The starting design is a 76-residue minibinder that sits against a NUDIX hydrolase from an unclassified Intrasporangium, with its first helix lying across a hydrophobic target loop and its first strand paired with a target strand.

Target sequence: MSPSDMAGRSGLSAPIGSGEDVVEEWRSHPVLDSRLVFEGLIFDVRRDRVDLGDGGVVTRDYIEHPGAVAVLALREVGGAPHVLLIQQYRHASTGFVWELPAGLLDVAGEPPWQAASRELAEEVDLLADDWHVLADDVTSPGAFGETVRVFLARGLHDVPDADRHERTAEEMTLRPLWVPLDDAVEAALAGRISNSATLVGLLAAHASRSGGWASLRPRDAAWPAREAQAARR

Starting binder sequence: VSFDDLSDADQAQVIALALLDASYVWDNGLEEDDILTMPIRFYSEDEGESTDYVVIVVRNDDGSYDYTIYLASDLN

Predicted structure:
């Protein structure tokens, strides 16, 4: 059945496909006008007029964001894999949330895995020998252009005391905790973890480990969503 | 265009966006100091142009912000 024949089919009559059909397209509808309404330190606000075809011409204000990286740091303790979580207060969410170490991609030309390595060292005083991509996350696509790459970091060792980063006031409240991976996944499924990158990282690690880590991607794997955002400018 | 010459609506928009950006900077630990110097650019529909400003944001001990907005060209 062609795509045009699928128009109006919904509910239980929606087409049945396969995993091969589930491939995202990183392209834009025609943009008739694009204006940078606000350019800030981190956030830019852009206003586009977009031709949705049958949906008509619409105006969309949205936030452009430099992107971010998050790190699932994994080590064996007593024969079981453990993940490092940090608890951080997030006032916009009105809560103390459990997160992965994370940081912005705000250094021009810095490869994402190197940004992740720097943030891991700065936030939790760890270095890692092995880096792979676990998952890519479009966090809030309705108006916020944030994309997050979640890395798996293994082969962990401490930053030497002499080289450790001095914490800002907000960083002084971070509370690191090593948690068995299975326990962290159970916490996620029980609704005790709500941070999206943390959920994505934990569940991706759980699934990847079940398959012998065969699904891991190289640390420099293509990042289509972020590349599409860069190309649109 | 001087900040004071913008419409009330445009002035409110500049302030809201600048303070949102500043809050994000501090919440994510990107700045250690209680004073943030923010070069920004804002497009005004009424003026039909973009203007560069510098916003100085100070976070006070009680959590409030003070801010001052300069036309960037006035500072050179």
């Amino acid at each position: 059945m062609s795509p045009s024949d699928m128009a109006g089919r919904s509910g239980l009559s929606a087409p049945i496909g396969s995993g091969e059909d589930v491939v995202e397209e990183w392209r834009s509808h025609p943009v008739l006008d694009s204006r940078l309404v606000f350019e800030g330190l981190i956030f830019d606000v852009r206003r586009d007029r977009v031709d949705l075809g049958d949906g008509g011409v619409v105006t969309r204000d949205y936030i452009e964001h430099p992107g971010a990286v998050a790190v699932l740091a994994l080590r064996e303790v007593g024969g079981a894999p453990h993940v490092l979580l940090i608890q951080q207060y997030r006032h916009a969410s009105t809560g103390f949330v459990w997160e992965l170490p994370a940081g912005l991609l705000d250094v021009a030309g810095e490869p994402p895995w190197q940004a992740a390595s720097r943030e891991l060292a700065e936030e939790v005083d760890l270095l890692a020998d092995d880096w792979h991509v676990l998952a890519d996350d479009v966090t809030s696509p309705g108006a916020f252009g944030e994309t997050v790459r979640v890395f798996l970091a293994r082969g962990l060792h401490d930053v030497p005391d002499a080289d450790r980063h001095e914490r800002t006031a907000e960083e002084m409240t971070l509370r690191p905790l090593w948690v068995p991976l299975d326990d962290a996944v159970e916490a996620a499924l029980a609704g005790r973890i709500s941070n999206s990158a943390t959920l994505v990282g934990l569940l991706a690690a759980h699934a990847s480990r079940s398959g012998g880590w065969a699904s891991l991607r190289p640390r420099d794997a293509a990042w289509p969503a972020r590349e599409a955002q860069a190309a649109r400018r | 265009v001087s900040f004071d010459d913008l419409s009330d609506a445009d002035q409110a928009q500049v302030i809201a966006l600048a303070l949102l950006d500043a809050s994000y900077v501090w919440d994510n630990g990107l700045e250690e100091d209680d004073i943030l110097t923010m070069p920004i650019r804002f497009y005004s529909e009424d003026e039909g142009e973009s203007t560069d400003y510098v916003v100085i944001v100070v976070r006070n001990d009680d959590g409030s912000y003070d801010y001052t907005i300069y036309l960037a060209s006035d500072l050179n």

On the helix, binder D21 hydrogen-bonds to the backbone of target L41, I42 and F43, and binder Y24 to target H65. On the strand, binder R41 and Y43 pair backbone to backbone with target E39 and V37. All structures and binding effects here are computed, and it would take experiments to confirm them. Replacements are always in the binder, and each mutant is compared with the current lead, initially the starting design.

The first mutant combines D21H, D27K, N28W and P39Y. Originally, D21 holds the target loop, D27 and N28 contact target R90, and P39 rests on target L41. The set is predicted to impair binding severely and is dropped. H21 lacks the hydrogen bond to target F43, the R90 salt bridge disappears, and binder Y24 loses its bond to target H65. These polar losses probably outweigh W28's new packing around target L104.

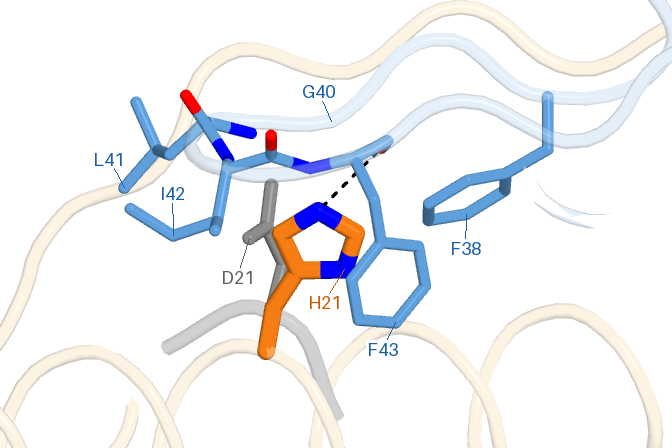
D21H beside target F38 and G40 through F43, with the old side chain gray, the new one orange and target residues blue. Here and below, any dashes link polar atoms that lie close in one sampled model; the description keeps to bonds found in a majority of the models.

Next come L17W, Y43V and E45Y, where L17 touches target F38, Y43 lies against target R35 and V37, and E45 pairs with target R47. This is a much poorer predicted binder. W17 reaches more of the target, but V43 gives up R35 and Y45 cannot form the salt bridge, either of which could contribute.

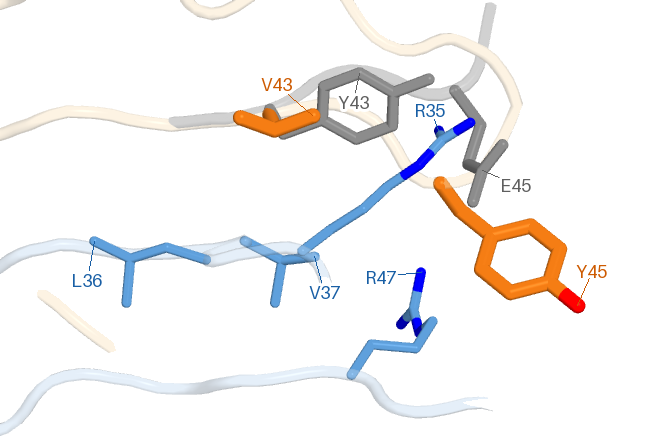
Y43V and E45Y with target R35, L36, V37 and R47.

L30V, M38F and Y43W alter residues that meet target I42 and L104, target L41, and target R35 and V37, respectively. Predicted binding is essentially unchanged, so the starting design stays. F38 and W43 in the binder keep their predecessors' partners, while V30 largely withdraws. Small gains and losses could be cancelling.

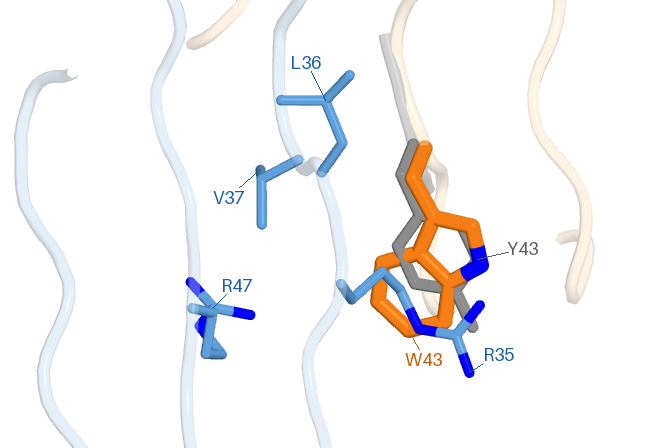
Y43W with target R35, L36, V37 and R47.

Another mutant carries D21M, Y24H, E32T and E45R. The old residues contact the target's loop backbone, H65, T168 and R47, in that order. Together the replacements are predicted to impair binding greatly. The binder cannot be placed reliably, so there are no new contacts to interpret, though disturbing several polar anchors at once is a plausible cause.

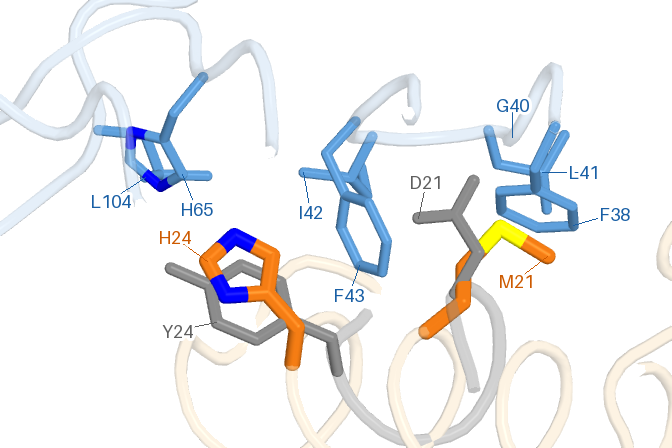
D21M and Y24H with target residues including L41, I42, F43 and H65.

A18F and F42Y are then combined with L30V and Y43W. Binder A18 and F42 only graze target F38 and V37, while L30 meets target I42 and L104, and Y43 covers target R35 and V37. This mutant is a better predicted binder and becomes the current lead. F18 now packs against target F38, and binder E32 gains a hydrogen bond to target H165, although it also nears the like-charged target E171. The aromatic contact is an appealing explanation, but no replacement is isolated here.

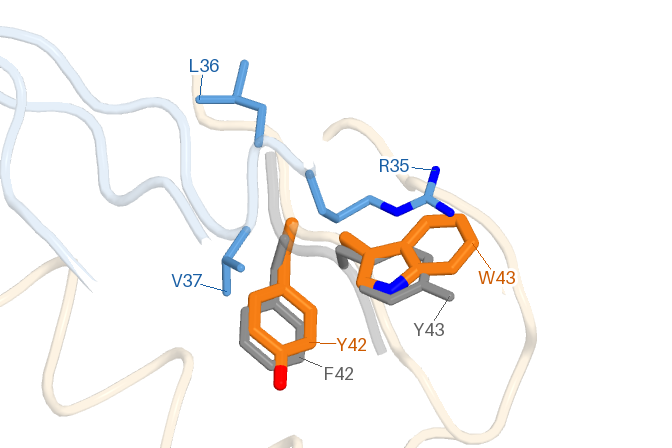
Y43W and F42Y alongside target R35, L36 and V37.

Q13R, L17M and L20V run along the helix, where Q13 brushes target V37, L17 contacts target F38 and L20 contacts target F43. They are predicted to impair binding and are not kept. R13 finds no lasting partner, M17 retains F38, and V20 scarcely reaches F43, suggesting a cost for thinner hydrophobic coverage.

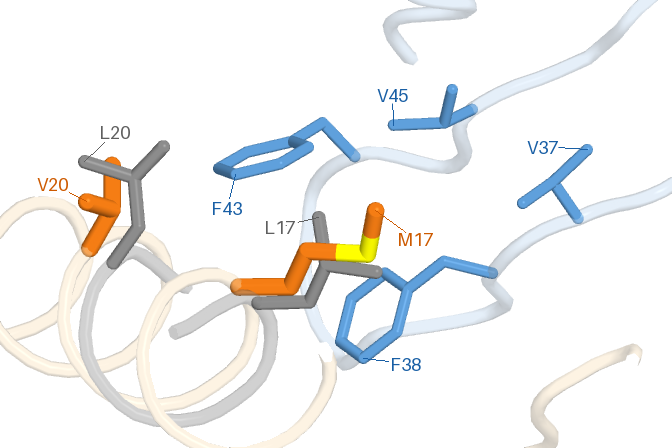
L17M and L20V with target V37, F38, F43 and V45.

Y24F removes the hydroxyl from a tyrosine that sits among target I42, H65 and L104 and hydrogen-bonds to H65. The result is a poorer predicted binder. F24 lies against target I42 and F43 but cannot make that bond, so the hydroxyl probably both adds an interaction and positions the ring.

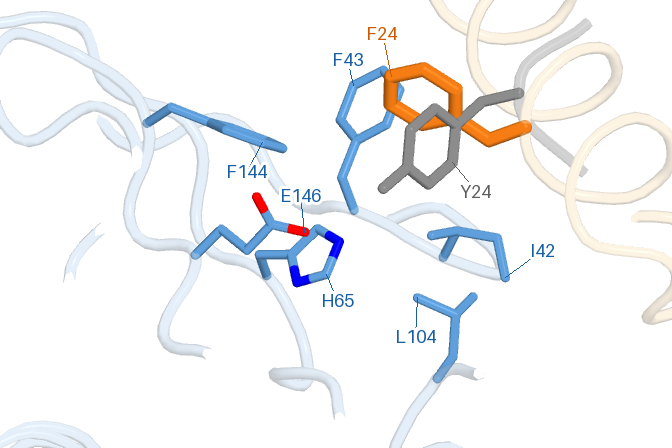
Y24F among target I42, F43, H65, L104, F144 and E146.

M38F, on its own, replaces a methionine resting against target L41. It is predicted to impair binding. The ring still meets L41, but binder F18 loses target F38, D27 loses its salt bridge to target R90, and E32 its bond to target H165. A rigid ring may shift the binder where flexible methionine adapts.

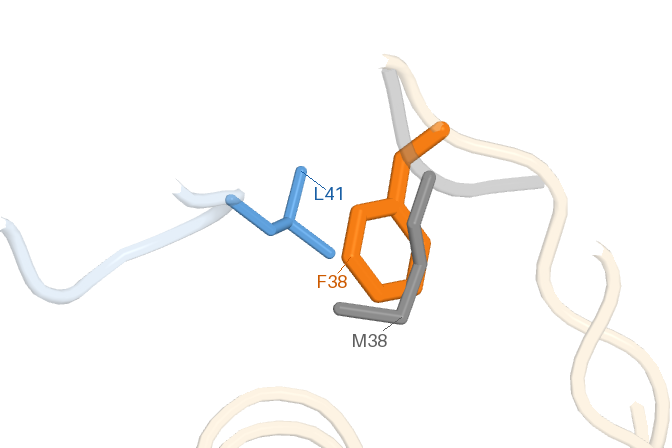
M38F next to target L41.

A12E puts an acid at a helix position with no persistent target contact. It is predicted to improve binding and joins the current lead. E12 has no persistent partner either, so the contacts do not explain the gain.

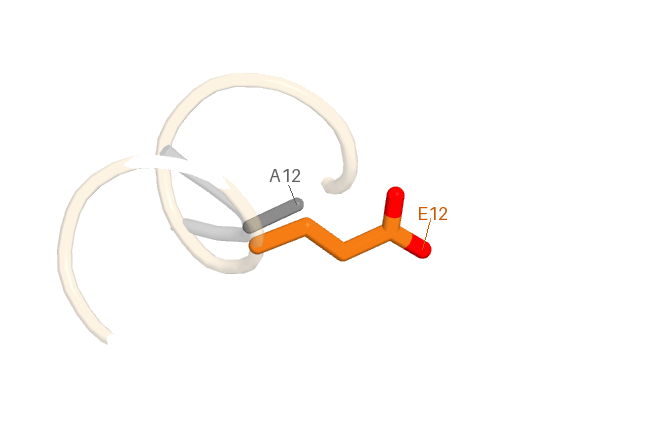
A12E, with no target residue near enough to be drawn.

W26R, I40Y and Y42V follow. Binder I40 packs against target F38, whereas W26 and Y42 only skim target E170 and V37. This mutant is a far poorer predicted binder, with no dependable bound arrangement. Crowding at position 40 or disruption of the binder's own fold is possible, but the causes cannot be separated.

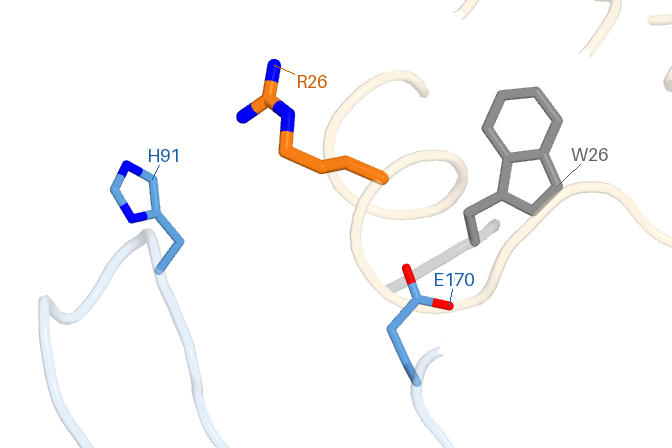
W26R near target H91 and E170, with the mutant laid onto the earlier design's pose.

S2A, V25A and V30A trim a serine without a stable target partner and valines touching target L41 and L104, respectively. The combination is predicted to improve binding, and all three are carried forward. A25 settles against target I42 while A30 makes only glancing contact. Binder Y24, N28 and E31 gain packing with target F144, L104 and L41, respectively, as though smaller side chains let their neighbors approach more closely.

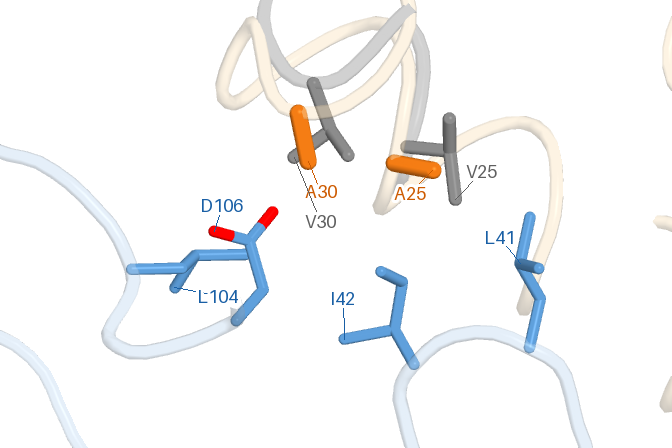
V25A and V30A with target L41, I42, L104 and D106.

P39L changes a strand proline at the fringe of target E39 and G40. It gives a poorer predicted binder, so proline stays. Leucine is just as peripheral, and the contacts offer no clear reason; proline may help shape the binder's backbone.

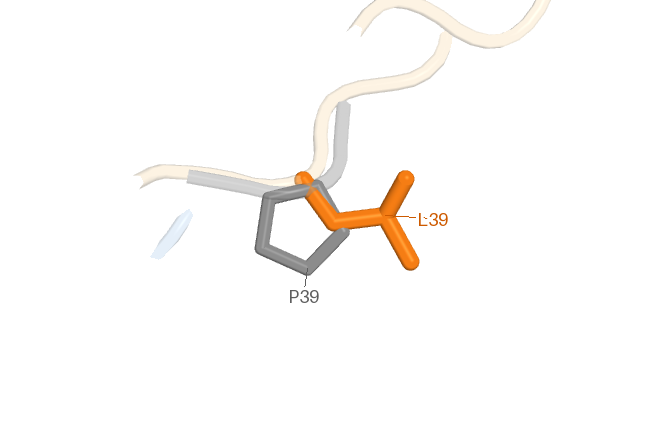
P39L, with no target residue within drawing distance.

W26Y, Y42F and W43Y exchange aromatics. W26 and Y42 lightly touch target E170 and V37, and W43 lies over target R35 and V37. The exchange is predicted to impair binding. All three positions keep their contacts, and binder E45 even gains a salt bridge to target R47, leaving the decline unexplained.

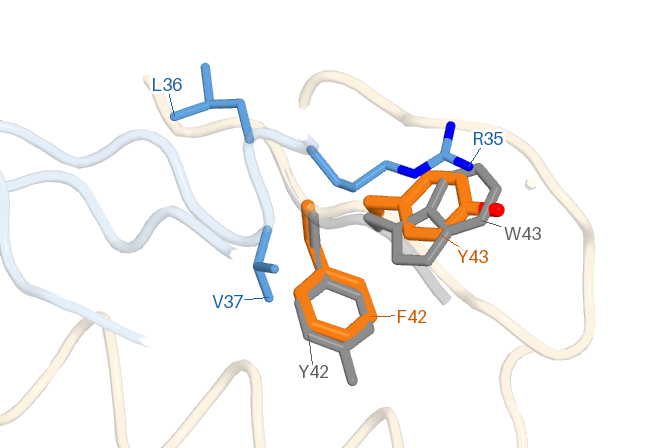
W43Y and Y42F beside target R35, L36 and V37.

D21M alone replaces the aspartate that hydrogen-bonds to the backbone of target L41, I42 and F43. Predicted binding is sharply impaired. Methionine still fits against the loop but makes none of those bonds, and binder F18, A25 and E31 lose their packing. The carboxylate likely anchors this region by accepting hydrogen bonds from backbone NH groups.

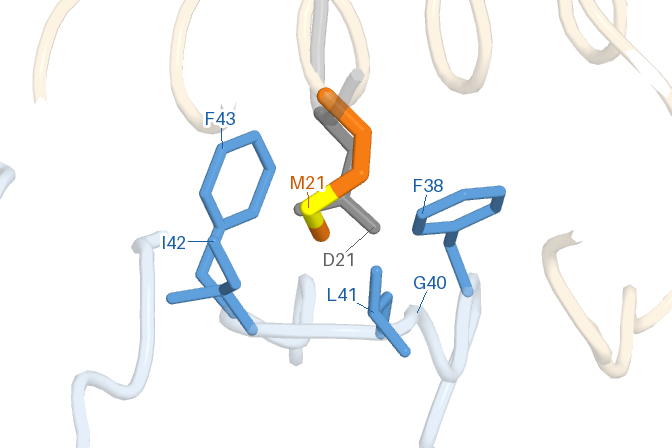
D21M against target F38, G40, L41, I42 and F43.

A25V restores the original valine where alanine contacts target I42. The reversion is a poorer predicted binder. Despite being larger, V25 hardly touches the loop, and binder D21, Y24 and E31 lose packing with target F43, F144 and L41, respectively. This isolates a benefit of alanine at position 25, probably closer seating of the helix.

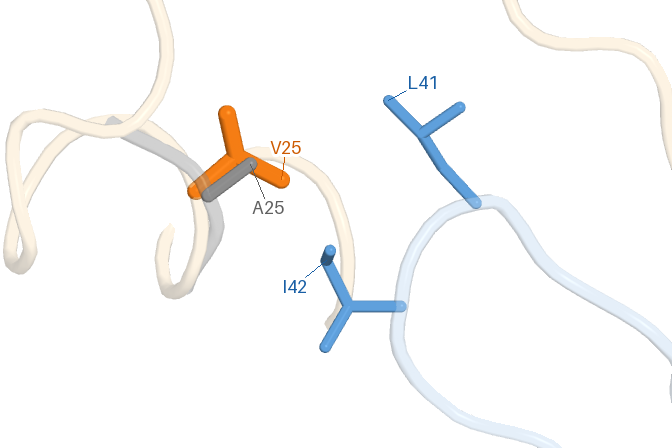
A25V beside target L41 and I42.

N28Q lengthens an amide side chain lying against target L104. It leaves predicted binding about level and is not adopted. Q28 keeps that contact while binder Y24 loses its own with L104, suggesting some tolerance in how this residue is covered.

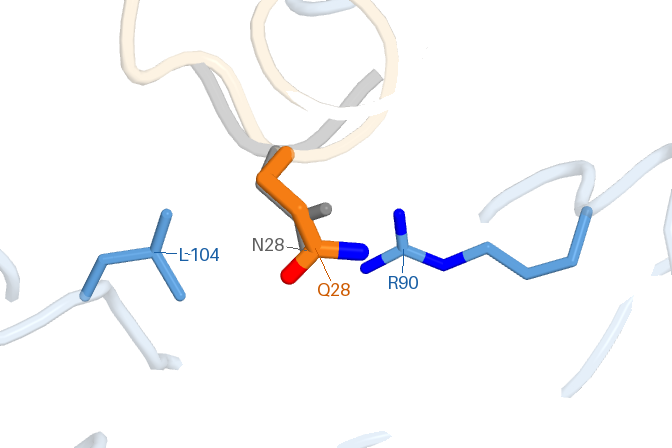
N28Q with target R90 and L104.

W43E puts an acid in place of the ring covering target R35 and V37. This replacement is predicted to impair binding. E43 keeps the backbone pairing and forms a salt bridge with R35, but packing on V37 disappears, as does the salt bridge from binder R41 to target E39. The new charge pairing apparently does not repay those losses.

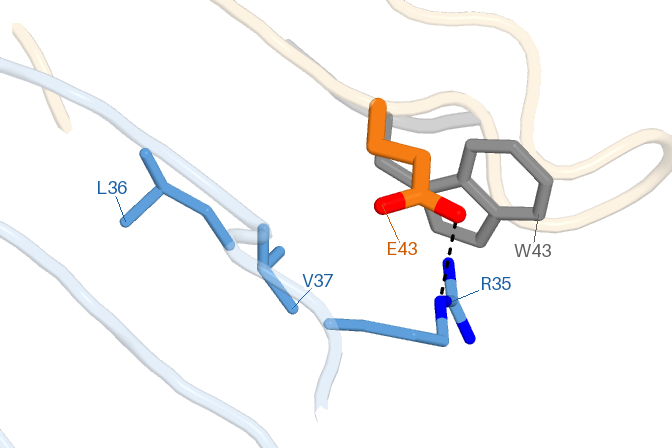
W43E alongside target R35, L36 and V37.

F18I swaps the ring contacting target F38 for a branched aliphatic side chain. Predicted binding is about the same, and the current lead stands. I18 only grazes F38, which argues against that aromatic contact being essential or alone explaining the earlier gain.

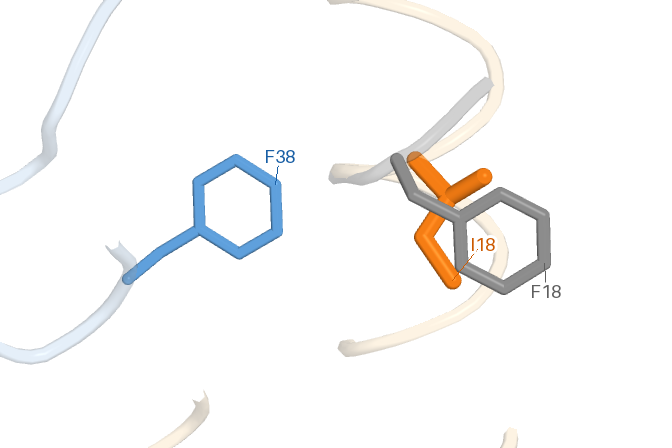
F18I next to target F38.

The best design overall is the one produced by the alanine replacements. Relative to the start it carries S2A, A12E, A18F, V25A, L30A, F42Y and Y43W, and it is a far better predicted binder, with a confidently modelled interface.

Final binder sequence: VAFDDLSDADQEQVIALFLLDASYAWDNGAEEDDILTMPIRYWSEDEGESTDYVVIVVRNDDGSYDYTIYLASDLN

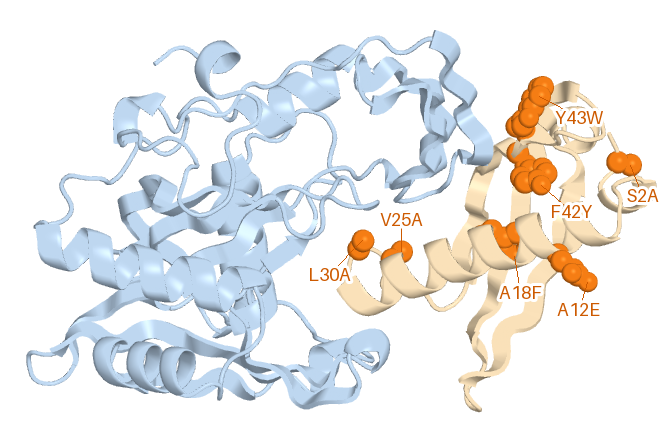
The whole final complex, with the target pale blue, the binder pale orange and side chains that differ from the start as orange spheres.

For this target, the predictions favor polar anchors surrounded by hydrophobic packing. The clearest preferences are an aspartate at binder position 21, facing the backbone of target L41 through F43, and a tyrosine at 24, bonding to target H65. Nearby, they favor a small alanine at 25 and methionine over phenylalanine at 38. The binder strand pairs with target V37 and E39, and fares best with a large aromatic at 43 covering target R35 and V37. Binder L17, L20 and I40 cover target F38 and F43, and D27 pairs with target R90, though these were only changed in groups. Binder E12 and P39 are favored for reasons the contacts leave open, while position 18 tolerates isoleucine and 28 glutamine. The things to avoid, by these predictions, are removing the anchoring hydrogen bonds, adding bulk at 25 or 38, and trading the ring at 43 for a salt bridge.